# Reading a minibinder's interface with SdhE

The starting design is a 93-residue minibinder that rests mainly its second and third helices against FAD assembly factor SdhE from Gammaproteobacteria. All structures and binding changes described here are computational predictions, not experimental observations.

Target sequence: MTPEEKKRRLVWQCRRGLKETDVVLNAYLDEHFLTATAEHQALFERLLACQDADMFEWFTGRTVPDDRELDAFVRHMLALLGRKD

Starting binder sequence: GLSFEERLRRAFENGGDRSQFKNIIANEAFDVYLEFVRENGLEELSDEELSELYDFLERLFNRFFDSLGYDFSFEELLEFWEDFEREIIRYLQ

The binder surrounds target Trp12 with side chains that include Ala26, Tyr54, Leu57 and Phe61. Nearby, its acidic residues pair with target Arg8, Arg9 and Arg15, while the beginning of its second helix hydrogen-bonds to target Leu48, Ala49 and Asp52.

## Target Trp12 and its surroundings

What happens when F30A and Y54I are made together?

Predicted binding is far weaker, and the starting design remains the current lead. Binder Phe30 originally lies against target Arg8 and Arg9, while binder Tyr54 touches target Val11 and Trp12 and hydrogen-bonds to the Arg8 backbone. The variant cannot be placed reliably on the target, so its contacts are unknown. Removing both rings may sacrifice too much packing.

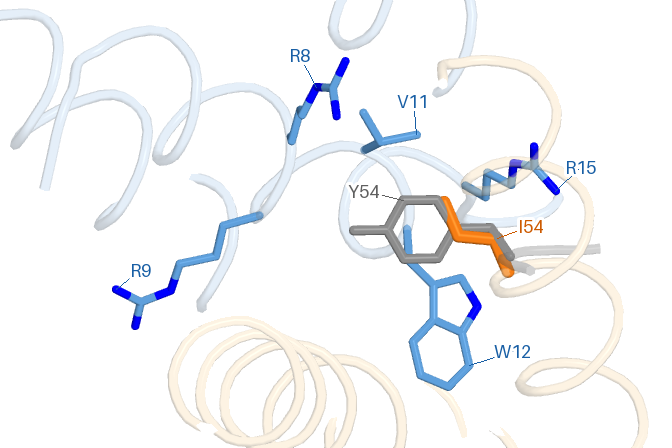
Y54I is shown near target Arg8, Val11 and Trp12, with the old side chain gray, the new one orange and target residues blue. These views use one predicted model apiece and draw its polar contacts as dashes; the discussion ignores those that don't recur across predictions.

How does the pair Q20M and E58N fare?

It is expected to reduce affinity. Binder Gln20 hydrogen-bonds to the backbone of target Ala49, which methionine only grazes. Binder Glu58 both packs against and hydrogen-bonds to target Trp12, whereas asparagine hardly reaches it. Either loss could matter.

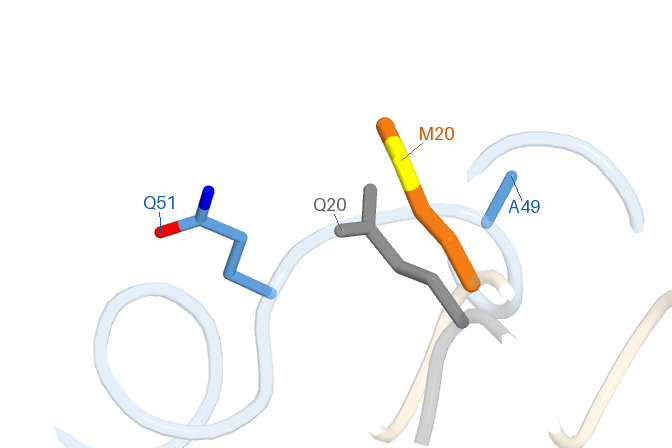
Q20M is shown beside target Ala49 and Gln51.

What follows from L57I with E58K?

Computed binding goes down. Binder Ile57 retains leucine's packing against target Trp12, but Lys58 gives up glutamate's contacts with that ring and merely brushes target Gly17. The binder also shifts. Lysine cannot accept a hydrogen bond from an indole, a plausible cause, though its effect is not isolated.

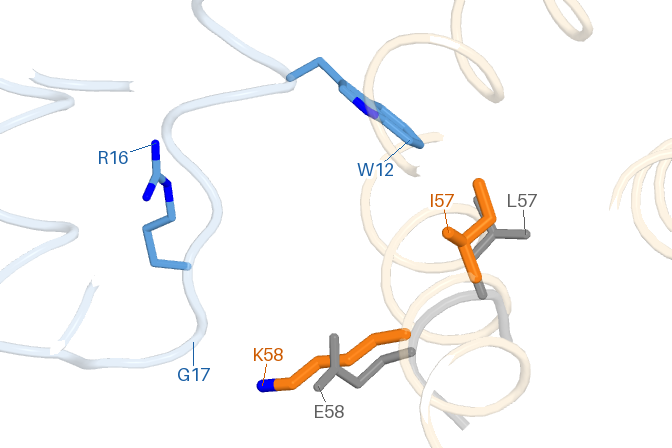
L57I and E58K appear with target Trp12, Arg16 and Gly17, with the old binder overlaid on the new pose.

## Beside target Arg8 and Arg15

What does the loop substitution L45R do?

Predicted binding is stronger, and this variant becomes the current lead. The backbone of binder Leu45 hydrogen-bonds to target Arg8, yet Arg45 has no lasting target contact. Elsewhere, binder Gln20 gains packing against target Cys50, while the salt bridge from binder Asp47 to target Arg8 is among the losses. These contacts do not readily explain the gain.

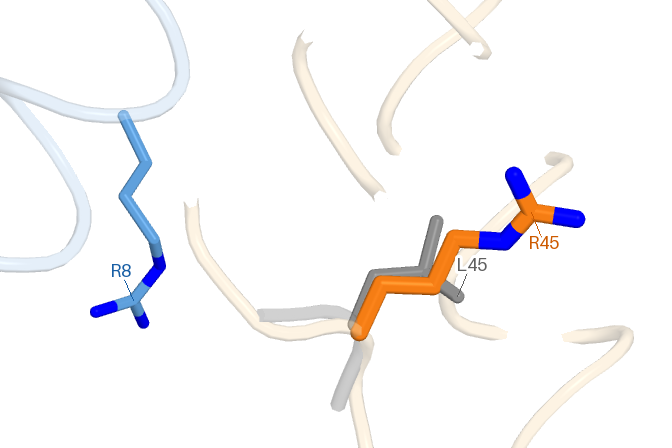
L45R is shown near target Arg8.

How does the current lead respond to D55H?

Computed binding falls sharply. Binder Asp55 forms a salt bridge with target Arg15; histidine finds no stable partner, and the binder moves on the target. A mostly neutral ring probably cannot replace the negative charge beside this arginine.

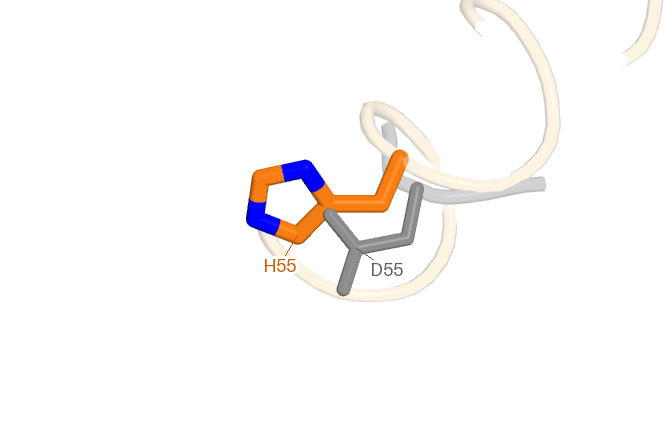
D55H is shown with the old binder overlaid on the new pose and no target residue near enough to draw.

## The patch from target Ala49 to Asp52

What comes of combining G16N and Q20I?

The pair is expected to reduce affinity greatly. Binder Gly16 only skims target Gln51, and asparagine makes no persistent contact. In the current lead, binder Gln20 packs against target Cys50 and Gln51 and hydrogen-bonds to Gln51 and the Ala49 backbone. Isoleucine keeps the packing but neither bond, suggesting that filling the space is insufficient.

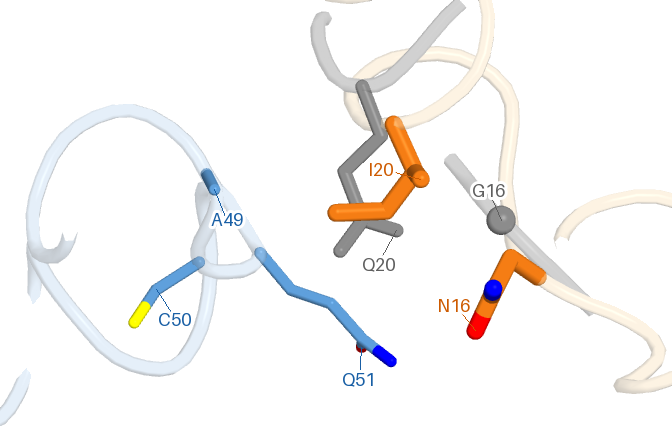
G16N and Q20I appear with target Ala49, Cys50 and Gln51.

What is the effect of Q20E?

Predicted binding is weaker. Despite its similar shape, binder Glu20 holds none of glutamine's contacts. A carboxylate cannot donate a hydrogen bond to the backbone carbonyl of target Ala49, which may explain why it disengages.

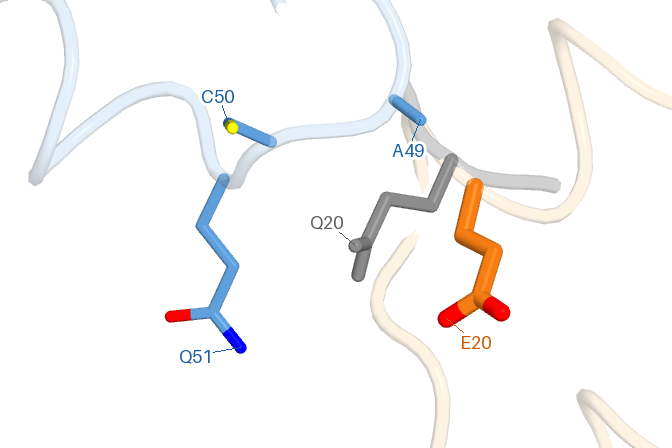
Q20E is shown beside target Ala49, Cys50 and Gln51.

Where do Q20L and D31Y take the design?

Computed binding drops steeply. Binder Leu20 trades glutamine's bonds and packing for a glancing touch on target Ala49. Binder Asp31 pairs with target Arg9, whereas tyrosine rests against target Met1. Polar contacts disappear at both sites, and both may contribute.

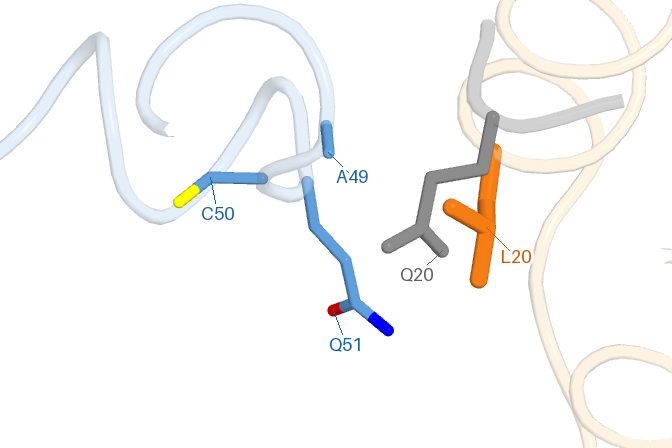
Q20L appears near target Ala49, Cys50 and Gln51.

What does Q20M do on its own?

It makes predicted binding much weaker. Binder Met20 still lies against target Gln51 but loses glutamine's hydrogen bonds and its contact with target Cys50. As a single substitution, it strengthens the inference that this patch favors the amide over a nonpolar chain of similar length.

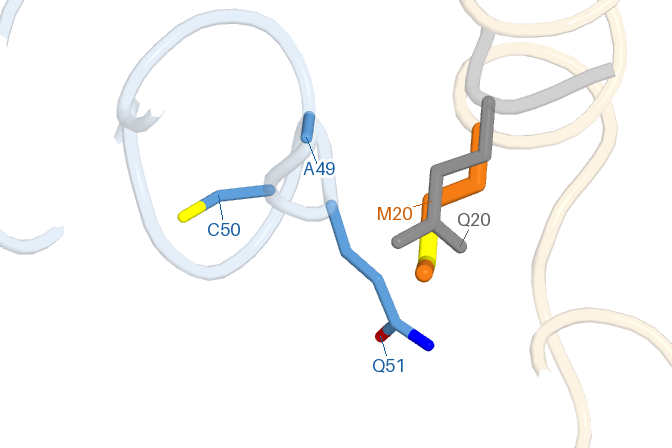
Q20M is shown with target Ala49, Cys50 and Gln51.

## Along the binder's third helix

How does Y54I fare alongside E58D?

The pair is expected to enhance affinity, and both substitutions join L45R in the current lead. Binder Ile54 loses tyrosine's bond to the target Arg8 backbone but still packs against target Val11 and Trp12. Binder Asp58 keeps the hydrogen bond to target Trp12 and adds packing there, and binder Phe84 regains contact with that ring.

The shorter side chains may fit more closely around the tryptophan, but neither can be credited alone. The earlier large loss with Y54I may therefore reflect F30A or the different background.

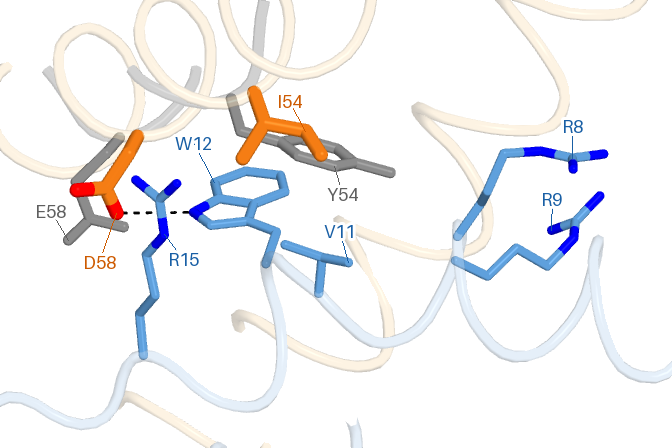
Y54I and E58D appear with target Arg8, Val11, Trp12 and Arg15.

What changes with L50F and F74A?

Computed binding is essentially unchanged, and neither substitution is kept. Binder Leu50 packs against target Arg8, and phenylalanine extends this to target Val11. Binder position 74, in the fourth helix, has no sustained target contact before or after. The added packing brings no evident net benefit in this pair.

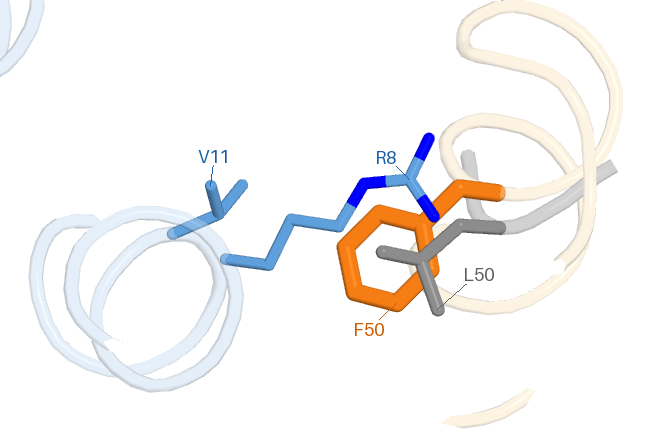
L50F is shown beside target Arg8 and Val11.

What about L50Y with D58V?

Predicted binding weakens. Binder Tyr50 keeps leucine's contact with target Arg8, adds a hydrogen bond to its backbone and reaches target Val11. Binder Val58 touches target Trp12 but cannot accept its hydrogen bond as aspartate does. That loss, or the contacts lost around target Gln51, may outweigh the additions.

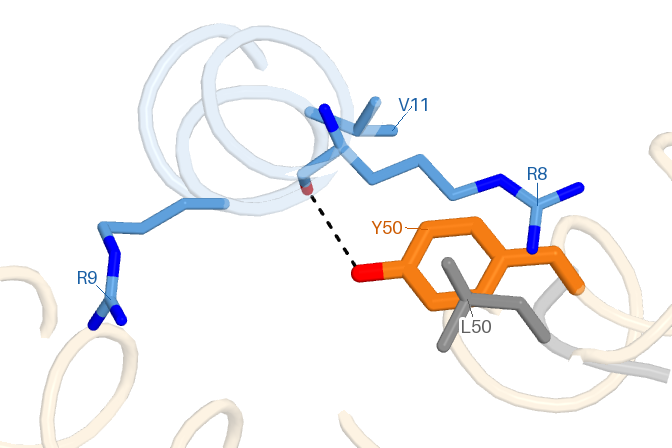
L50Y appears with target Arg8, Arg9 and Val11.

How does I54V compare with the current lead?

Computed binding goes down. Binder Val54 preserves packing against target Val11 and Trp12 and even adds target Arg15, while binder Gly15 loses a backbone hydrogen bond to target Gln51. The local contacts offer no clear explanation, although valine may fill the space less completely.

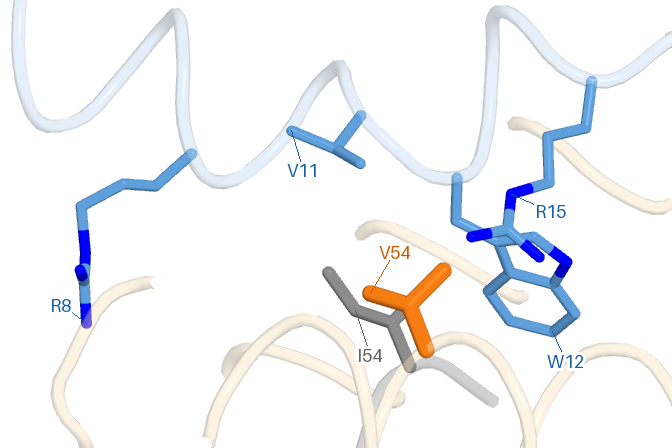
I54V is shown among target Arg8, Val11, Trp12 and Arg15.

## Facing target Arg9 through Arg15

What results from N27Q and D31W?

Predicted binding is far weaker. Binder Asn27 hydrogen-bonds to target Gln13 and, through its backbone, to target Arg9; glutamine simply rests against that arginine. Binder Trp31 exchanges aspartate's salt bridge with target Arg9 for packing against target Met1. The new packing seems a poor replacement for this polar network.

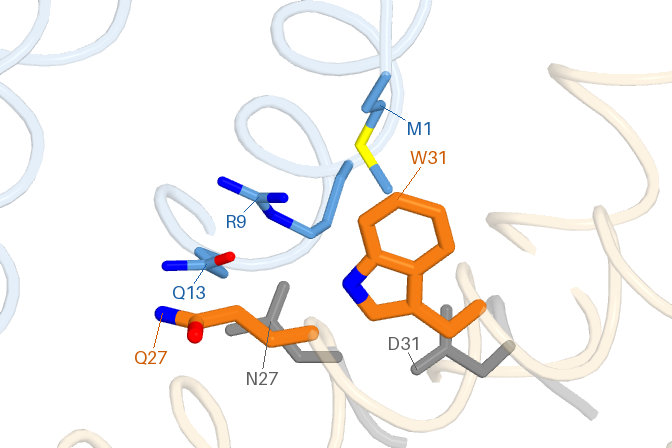
N27Q and D31W appear with target Met1, Arg9 and Gln13.

What does F30E do beside the target's arginines?

It is expected to reduce affinity substantially. Binder Glu30 forms a salt bridge with target Arg9 but loses phenylalanine's packing against target Arg8. Binder Asp31 and Glu44 also lose their bridges to these arginines. The ring may hold the long arginine side chains where neighboring acids can reach them.

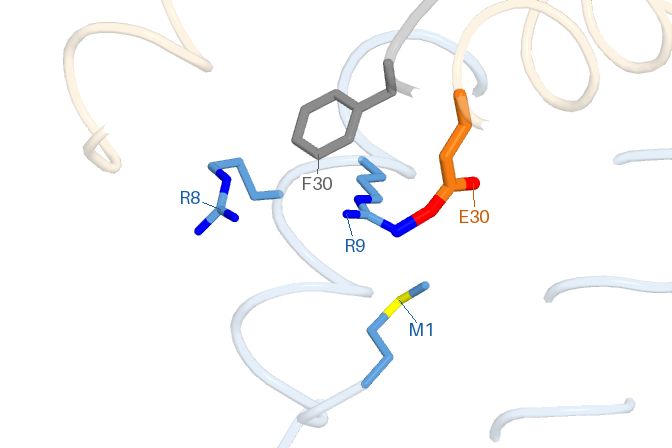
F30E is shown near target Met1, Arg8 and Arg9.

How do D31T and I54V behave together?

Computed binding declines. Binder Thr31 lacks aspartate's salt bridge to target Arg9, and binder Val54 packs against target Arg8 and Trp12 rather than Val11 and Trp12. Because I54V alone also lowers predicted binding, threonine's share is uncertain.

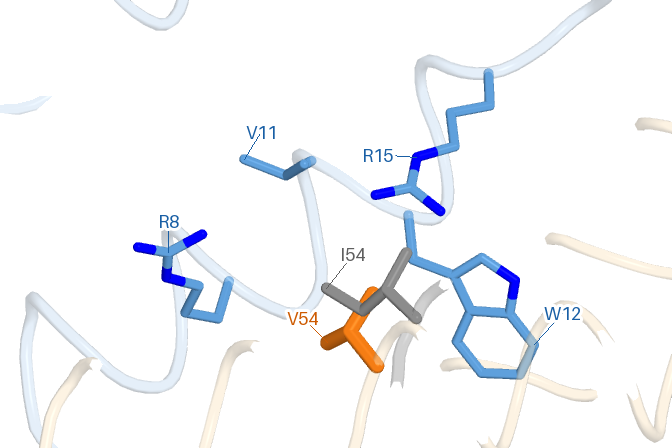
I54V appears with target Arg8, Val11, Trp12 and Arg15.

What is the consequence of K22V?

Predicted binding is weaker. Binder Lys22 lies along target Trp12 and hydrogen-bonds to the backbones of target Trp12 and Arg15. Valine retains only the packing, suggesting that lysine's reach and amino group both help.

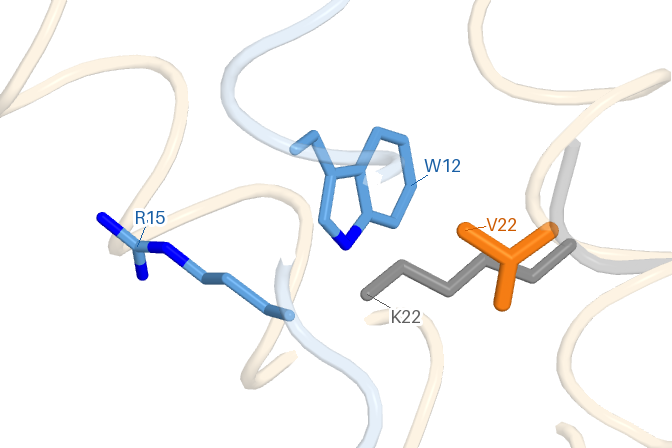
K22V is shown beside target Trp12 and Arg15.

## The interface as a whole

The best design overall carries L45R, Y54I and E58D. Its interface is confidently modelled, and its predicted binding is far stronger than that of the starting design.

Final binder sequence: GLSFEERLRRAFENGGDRSQFKNIIANEAFDVYLEFVRENGLEERSDEELSELIDFLDRLFNRFFDSLGYDFSFEELLEFWEDFEREIIRYLQ

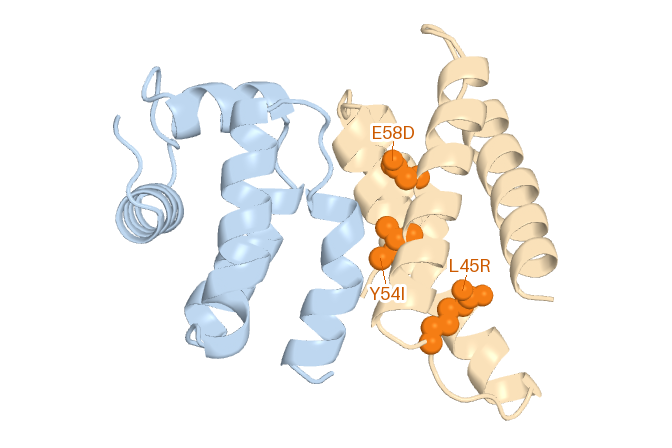
The final complex shows the target in pale blue and the binder in pale orange, with L45R, Y54I and E58D as orange spheres.

The predictions favor a largely nonpolar enclosure for target Trp12, formed by binder Ala26, Ile54, Leu57, Phe61 and Phe84, with isoleucine preferred to valine at 54. At its rim they favor binder Lys22 and an acid at 58, with Asp58 alongside Ile54 the best combination tried. For the target's arginines, they favor binder Phe30 for packing and Asp31 and Asp55 for salt bridges. Binder Gln20 supplies the preferred amide beside target Ala49 and Gln51, and binder Asn27 may play a similar part near target Gln13. Arginine is favored at binder position 45, without a clear structural reason.

The predictions argue against nonpolar or acidic replacements for binder Gln20, removing the ring at 30, histidine at 55 and, on the evidence of paired substitutions, bulky aromatics at 31. Throughout, they favor keeping packing and well-placed polar groups together.